# Side-chain requirements of a minibinder for a DUF3830 family protein

The starting design was an 89-residue minibinder that lay against its target, a bacterial DUF3830 family protein, through two helices and a C-terminal loop. Every complex described here was modeled, and every binding outcome is a prediction drawn from those models rather than a measurement.

Target sequence: MDQLKITIGNEIVRARLLEEEAPNVCKVIKKHCPLQGKLNHAKICDNEVFFQAPFFIEEKENFQLPQAGDIGFWNVRQTICVWYDDMKPLGPTICFARIIDNLKGFQKEARKTWEKQGTKIEFQLIG

Starting design: GLTKEERIEQEKKKLTEEAFRLIYAARNNPKRLKFIALGNIDYMTFWFSFKELAELAKQLPEDLRKVYLESLKEVREAKKRGETLMFPQ

Predicted complex (target, then binder):
Amino acid sequence: MDQLKITIGNEIVRARLLEEEAPNVCKVIKKHCPLQGKLNHAKICDNEVFFQAPFFIEEKENFQLPQAGDIGFWNVRQTICVWYDDMKPLGPTICFARIIDNLKGFQKEARKTWEKQGTKIEFQLIG
Amino acid sequence: GLTKEERIEQEKKKLTEEAFRLIYAARNNPKRLKFIALGNIDYMTFWFSFKELAELAKQLPEDLRKVYLESLKEVREAKKRGETLMFPQ
Repeated sequence: MDQLKITIGNEIVRARLLEEEAPNVCKVIKKHCPLQGKLNHAKICDNEVFFQAPFFIEEKENFQLPQAGDIGFWNVRQTICVWYDDMKPLGPTICFARIIDNLKGFQKEARKTWEKQGTKIEFQLIG
Repeated sequence: GLTKEERIEQEKKKLTEEAFRLIYAARNNPKRLKFIALGNIDYMTFWFSFKELAELAKQLPEDLRKVYLESLKEVREAKKRGETLMFPQ
């Protein structure tokens, strides 16, 4: 299974692509890597950050409530979202990846965005 | 930093700008436009009253305003049924 190297602020984080659960969505994600954006923190639910995707995904695979460490696509707002700690999600999303290394580093950088938006994030495919 | 009220107003402005950007981007795709309008308007009810959401429609050109106001009506009806349009299957 392919992985994502995630650079967030000064942290390097790794995620696993959920290719069995979301095969077509993962193909789209891989096609658009490297992905870059500026993080925003969700204000309605806790412990979620997101950035705008340069593409739209209509195909709904692995459409489920996210858990801490999950990465998903919310097509209503065309965002890539990361739920980085315990929270009550607003609803299901297309969950296509999961953080498997250095979640604590992600949490540290993501938590800062509540007060100061715009932390740079980058997803790179690791092959 | 910002006061609580200033943070809320900043978020409301940001939400509106993002929703309108997505609506404009979907302008020539009627199915996507409807989907985007419904979901974004529903999400914005966490921050805006229906009166405030209706007032925002004035900022849209006529074709988008019509879809927006139809969508606002549908969101209002969905909430009466305890339903959400933010996560359509």

The binder's first helix met the target's Asn40, Arg77 and Gln78. Its second helix ran from the target's Phe56 and Glu58, across Val76, to Ile44 and Trp74. Its loop rested against the target's Trp74 and Leu90 to Pro92 and hydrogen-bonded to Lys60. Throughout, mutated residues belong to the binder and their contact partners to the target. The starting design served as the first lead.

## Design 1: F35Q + M86Y + Q89V

Phe35, on the second helix, lay against the target's Phe56, Asn75 and Val76. In the loop, Met86 and Gln89 made backbone hydrogen bonds to Trp74 and Lys60, respectively. Predicted binding was greatly reduced, and the complex could not be modeled reliably. Glutamine may have been a poor cover for the largely nonpolar patch beneath Phe35.

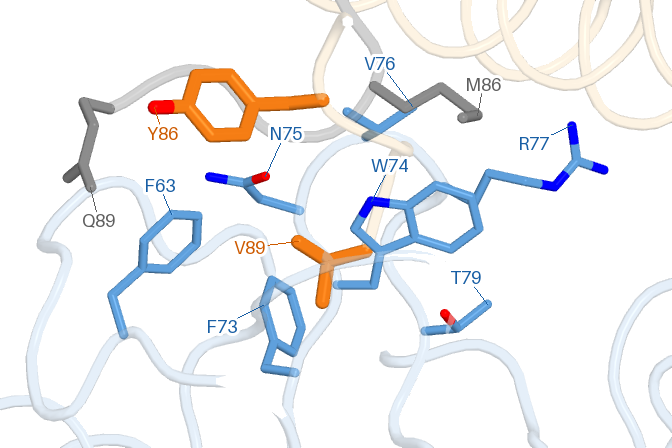
Q89V and M86Y overlaid on the earlier pose near target Phe63, Trp74 and Val76, with old side chains gray, new ones orange and target residues blue. The close-ups each come from a single predicted structure, whose polar contacts are dashed; the description keeps to bonds found in a majority of the models.

## Design 2: A19M + L22W

On the first helix, Ala19 grazed the target's Arg77, while Leu22 rested on Arg77 and Gln78. This design ranked far worse. Met19 remained peripheral, whereas Trp22 reached Gln52 and Phe56 and hydrogen-bonded to the Arg77 backbone. The binder's Ile36 shifted from Val76 to Phe56, hinting that the added bulk disturbed the fit, but the contacts do not clearly explain the loss.

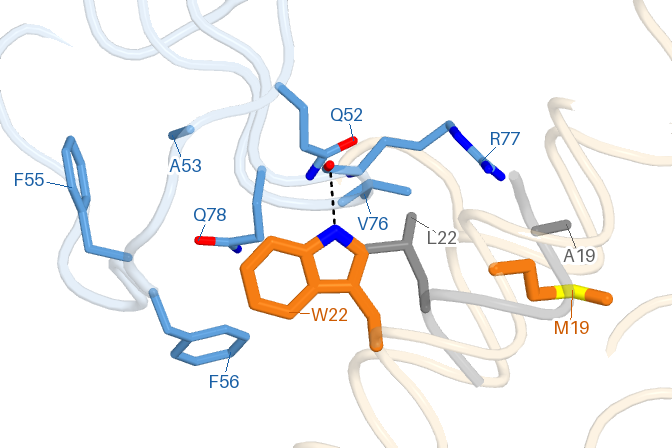
L22W and A19M beside target Gln52, Phe56, Arg77 and Gln78.

## Design 3: G39Q + N40R

Gly39 sat just within reach of the target's Val76, and the binder's Asn40 hydrogen-bonded to Arg77 and the Val76 backbone. Much weaker binding was predicted, with no dependable placement. Longer side chains probably crowded this close approach, and arginine would have brought a like charge toward Arg77.

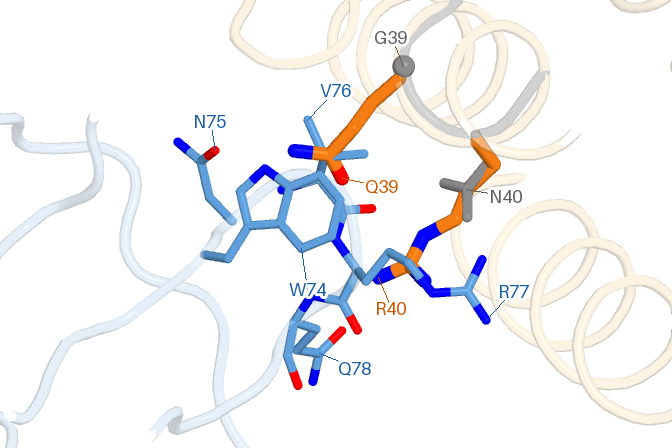
N40R and G39Q superposed on the earlier pose near target Val76 and Arg77.

## Design 4: F35L + M86F + F87Y

Phe35 covered the target's Phe56, Asn75 and Val76, Met86 leaned on Trp74, and Phe87 nestled among Trp74, Leu90, Gly91 and Pro92. The design ranked far below the current lead, and its pose was uncertain. Although each mutation was fairly conservative, losing one ring and enlarging two loop residues may have spoiled the shape match.

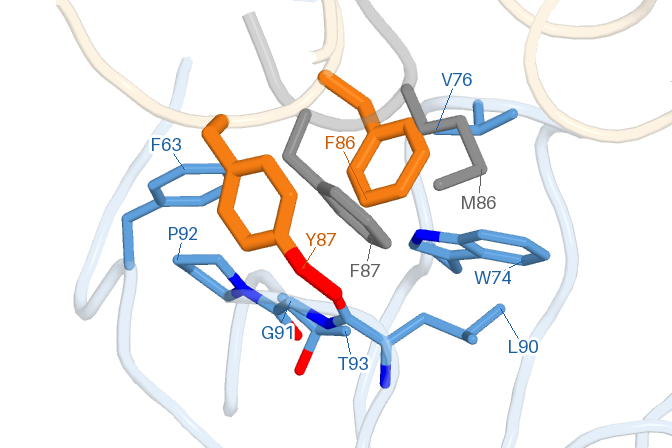
F87Y and M86F near target Trp74, Leu90, Gly91 and Pro92.

## Design 5: M86L + F87L + Q89N

These mutations were confined to the loop, where Met86 and Phe87 met the target's Trp74 and Gln89 bonded to Lys60. Predicted binding fell sharply, leaving no trustworthy complex. Leucine is hydrophobic, but it may not replace a flat ring against tryptophan and proline.

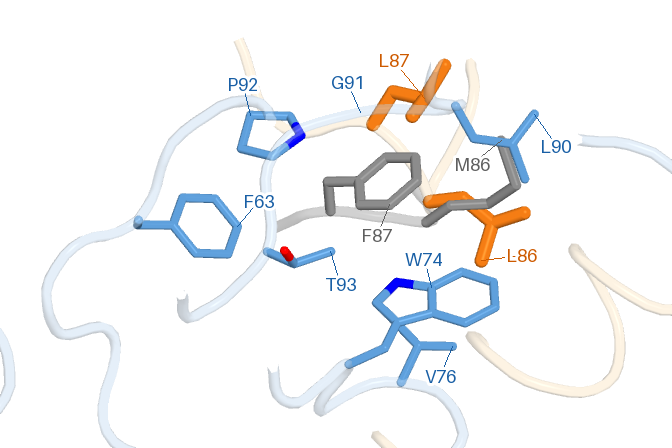
F87L and M86L near target Trp74, Leu90 and Pro92.

## Design 6: E18K + F87N

Glu18, on the first helix, formed a salt bridge with the target's Arg77, and Phe87 filled the site beside Trp74. The design was predicted to bind far more weakly and did not settle into a clear pose. Charge repulsion at Arg77 and a small polar residue in a nonpolar site were both plausible causes.

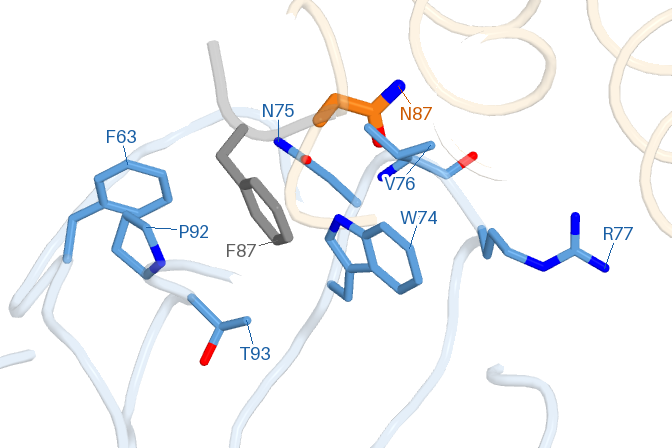
F87N overlaid on the earlier pose near target Trp74 and Pro92.

## Design 7: E11Q + R32Q + Q89G

Glu11 brushed the target's Lys43, Arg32 lay on Phe56 while pairing with Glu58, and Gln89 bonded to Lys60. The ranking was far worse. Gln32 kept Phe56 but offered Glu58 a neutral hydrogen bond in place of the salt bridge. Gln11 lost steady contact, Gly89 only skimmed Lys60, and the binder's Phe35 left Val76. Weaker electrostatic pairing and a looser loop may both have contributed.

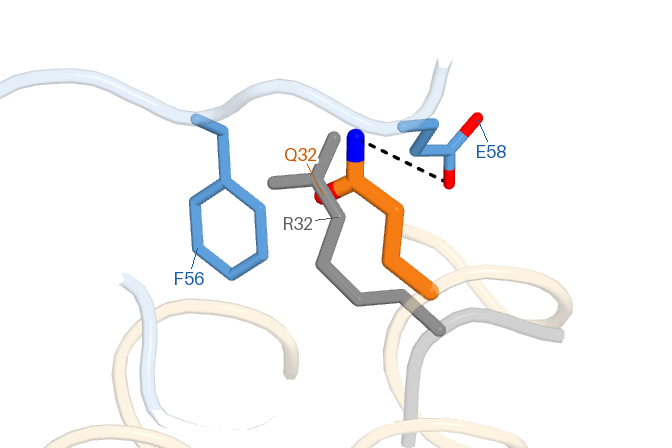
R32Q beside target Phe56 and Glu58.

## Design 8: L15I + F35L + P88I

Leu15 lay at the fringe of the target's Arg77, Phe35 covered Phe56, Asn75 and Val76, and Pro88 rested on Val76 with a backbone hydrogen bond to Lys60. Predicted binding was reduced. Ile15 stayed marginal, Leu35 made no lasting contact, and Ile88 only grazed Lys60. The binder's Met86 also lost Trp74, suggesting that proline had helped hold the loop in shape.

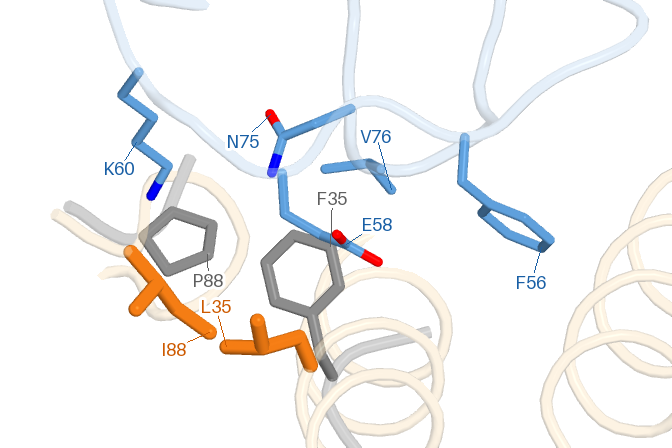
F35L and P88I near target Phe56, Lys60, Asn75 and Val76.

## Design 9: E11Q + F35D

Glu11 was in slight contact with the target's Lys43, and Phe35 sat on Phe56, Asn75 and Val76. This pair ranked much worse and yielded no credible pose. Aspartate would have put a short, charged group on a largely nonpolar surface near the acidic Glu58, a likely mismatch.

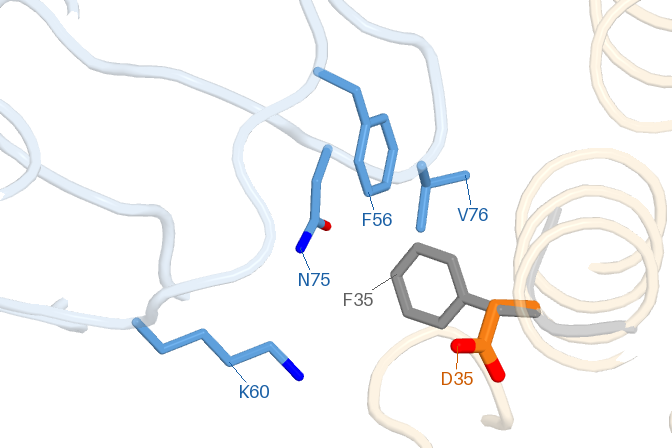
F35D superposed on the earlier pose near target Phe56, Asn75 and Val76.

## Design 10: E18W + F35Y

Glu18 paired with the target's Arg77, while Phe35 lay over Phe56, Asn75 and Val76. Predicted binding was improved, and this design became the current lead, carrying both mutations forward.

Trp18 spread across the target's Phe50, Gln52, Arg77 and Thr79 and hydrogen-bonded to the Arg77 backbone. Tyr35 kept Asn75 and Val76 and added a hydrogen bond to Glu58. The binder's Leu22, Ala25 and Ile36 now met Phe56, although its Asn40 lost the bond to Arg77. Broad aromatic packing and a well-placed hydroxyl apparently outweighed the lost salt bridge, but neither mutation was tested alone.

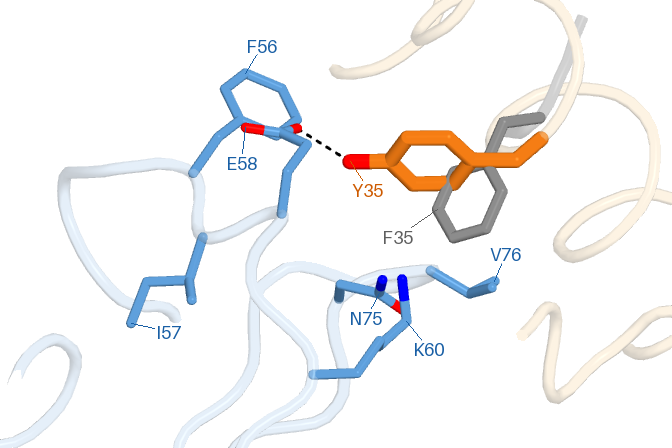
F35Y among target Phe56, Glu58, Asn75 and Val76.

## Design 11: R32F + Y35N + N40D

Along the second helix, Arg32 and Tyr35 both engaged the target's Glu58, and Asn40 bonded to the Val76 backbone. The design ranked far worse than the current lead, with no reliable pose. Phenylalanine cannot pair with Glu58, asparagine is much shorter than tyrosine, and aspartate cannot donate a side-chain hydrogen bond, so several polar links were probably lost together.

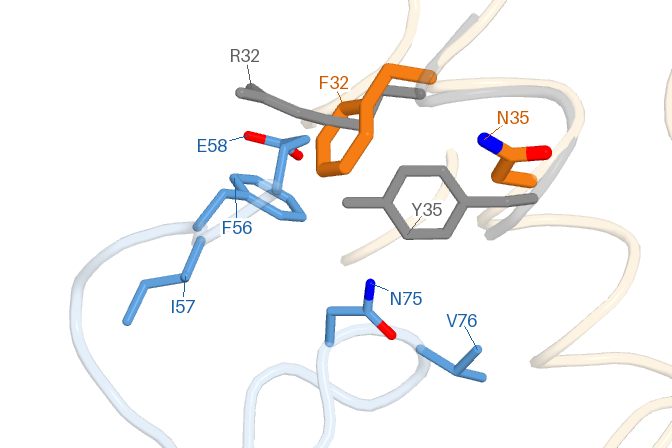
Y35N and R32F overlaid on the earlier pose near target Phe56, Glu58 and Val76.

## Design 12: A25L + Y35H + F87K

Ala25 touched the target's Phe56, Tyr35 spanned Glu58, Asn75 and Val76, and Phe87 occupied the Trp74 site. Predicted binding dropped steeply, and the binder's position was unresolved. Leucine may have crowded Phe56, histidine lacks tyrosine's reach, and lysine would have carried charge into a hydrophobic site.

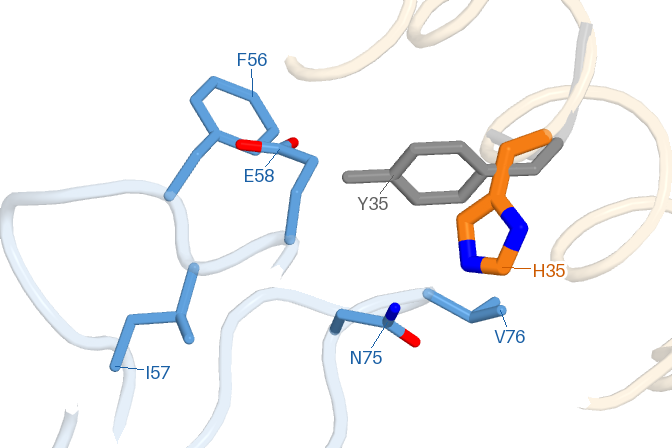
Y35H superposed on the earlier pose near target Glu58, Asn75 and Val76.

## Design 13: A25N + Y43W

Ala25 sat against the target's Phe56, and Tyr43, on the second helix, lay on Trp74 and Arg77, hydrogen-bonding to the latter. Far weaker binding was predicted, without a convincing arrangement of the chains. The indole may have been too large for this space, or asparagine too polar beside Phe56.

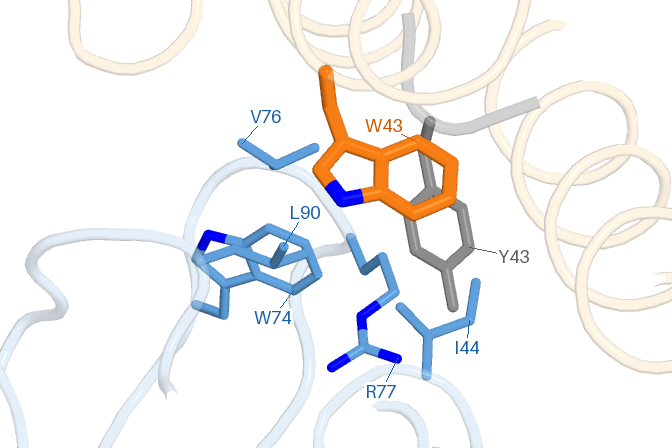
Y43W among target Ile44, Trp74, Arg77 and Leu90.

## Design 14: L22A + Y35L + Q89Y

Leu22 contacted the target's Phe56, Arg77 and Gln78, Tyr35 bonded to Glu58, and Gln89 lightly touched Lys60 and Phe63. The design fell far down the ranking, and its pose was doubtful. Alanine probably left a gap, while leucine supplied neither the ring nor the hydroxyl of Tyr35.

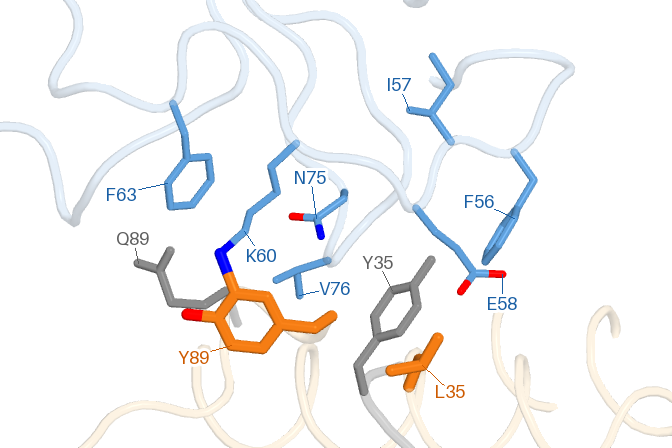
Y35L and Q89Y near target Glu58, Lys60, Phe63 and Val76.

## Design 15: L38E + Y43F + T84S

Neither Leu38 nor Thr84 touched the target consistently, whereas Tyr43 lay on Trp74 and hydrogen-bonded to Arg77. This design was predicted to bind much more tightly and became the current lead, with all three mutations retained.

Glu38 and Ser84 stayed clear of the target. Phe43 gave up the hydrogen bond but kept Trp74 and Arg77 and also met Ile44 and Leu90. The binder's Asn40 settled against Val76, while Met86 stopped packing on Trp74. A ring without a hydroxyl plausibly suited this nonpolar cluster better, although indirect effects of the other two mutations could not be excluded.

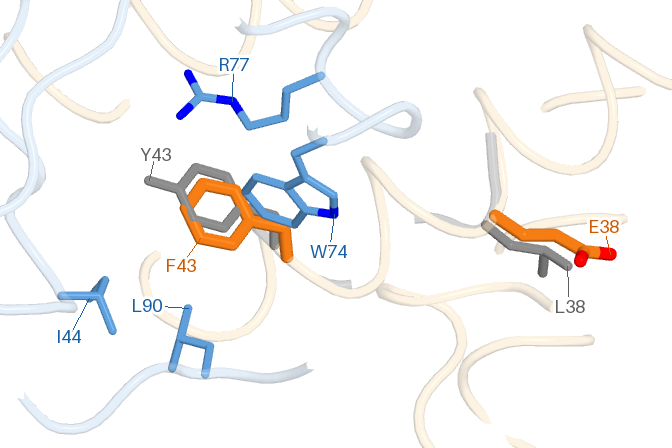
Y43F and L38E with target Ile44, Trp74, Arg77 and Leu90.

## Design 16: A25N + Y35K + G39E

Ala25 met the target's Phe56, Tyr35 bridged Glu58, Asn75 and Val76, and Gly39 skirted Val76. Predicted binding was strongly reduced. Asn25 lost contact, and Lys35 only grazed Asn75, forming no salt bridge with Glu58. Glu39 pressed on Val76, while the binder's Leu22, Ile36 and Met86 each lost an interaction, as though the larger residue had wedged the surfaces apart.

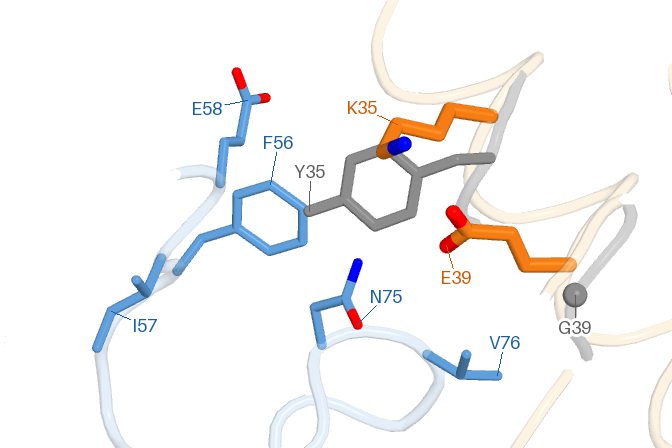
Y35K and G39E near target Glu58, Asn75 and Val76.

## Design 17: E11F + W47L + L85V

Glu11 and Leu85 made glancing contacts with the target's Lys43 and Val76, respectively, and Trp47 covered Lys43 and Ile44. The result ranked far worse and could not be docked with confidence. Shrinking Trp47 may have uncovered Ile44, while Phe11 removed a favorable charge near Lys43.

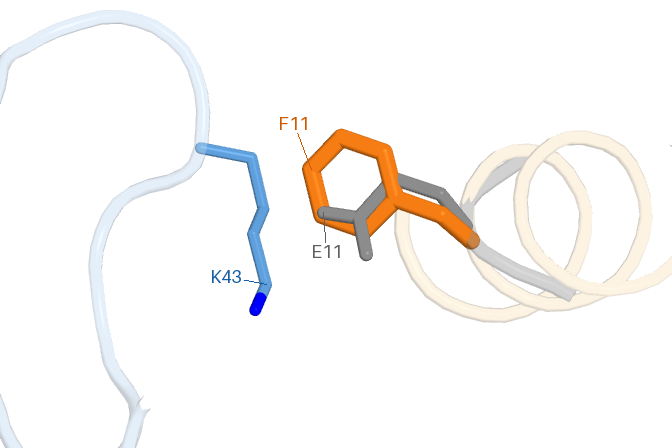
E11F overlaid on the earlier pose beside target Lys43.

## Design 18: A25V + R32M + F46L

Ala25 and Arg32 flanked the target's Phe56, with Arg32 also pairing with Glu58, and Phe46 rested on Ile44 and Leu90. Binding was predicted to be far weaker, and no well-defined complex emerged. Methionine could not keep the salt bridge, and valine and leucine may have fitted their sites less closely.

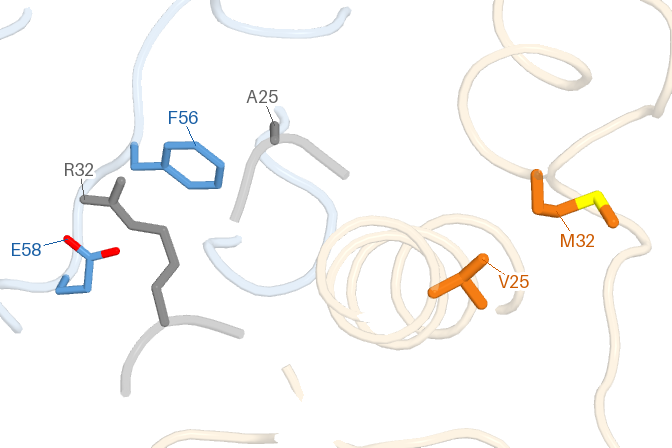
R32M and A25V superposed on the earlier pose near target Phe56 and Glu58.

## Design 19: L15W + R32T + F43V

Leu15 just reached the target's Arg77, Arg32 engaged Phe56 and Glu58, and Phe43 sat among Ile44, Trp74, Arg77 and Leu90. This design ranked far below the current lead. Val43 touched only Trp74 and Val76, while Trp15 took over Ile44 and Arg77 and also met Trp74. Thr32 hydrogen-bonded to Glu58, but the binder's Tyr35 lost both that bond and its Val76 contact. The new tryptophan apparently could not offset the missing ring and salt bridge.

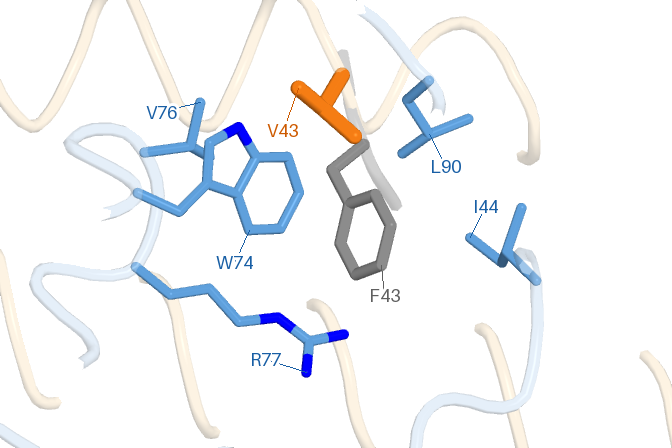
F43V among target Ile44, Trp74, Val76, Arg77 and Leu90.

## The final design and the preferences of the target

Design 15 was the best overall. Carrying E18W + F35Y + L38E + Y43F + T84S, it ranked far better than the starting design, and its interface was predicted with confidence.

Final design: GLTKEERIEQEKKKLTEWAFRLIYAARNNPKRLKYIAEGNIDFMTFWFSFKELAELAKQLPEDLRKVYLESLKEVREAKKRGESLMFPQ

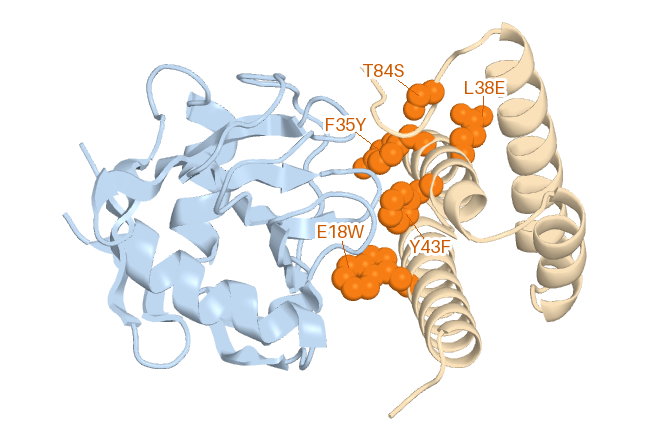
The final complex, with the target pale blue, the binder pale orange and side chains that differ from the start as orange spheres.

Because mutations were always combined, preferences at single positions remain inferences. The predictions favored aromatic binder residues at the main contacts: Trp18 over the target's Phe50, Gln52, Arg77 and Thr79, Tyr35 linking Val76 to Glu58, and Phe43, Phe46, Trp47 and Phe87 across the surface formed by Ile44, Trp74, Leu90 and Pro92. They also favored a positive Arg32 opposite the target's Glu58, a medium-sized Leu22 and small Ala25 against Phe56, and Gly39, Asn40 and Pro88 fitting closely around Val76.

The changes they disfavored, in the combinations tried, were replacing the binder's aromatic rings with smaller or charged groups, removing the charge at position 32, and adding bulk at positions 22, 25, 39 and 40. The models pointed to closely fitted rings on this target's nonpolar patches, with polar groups placed where a partner such as Glu58 lay within reach.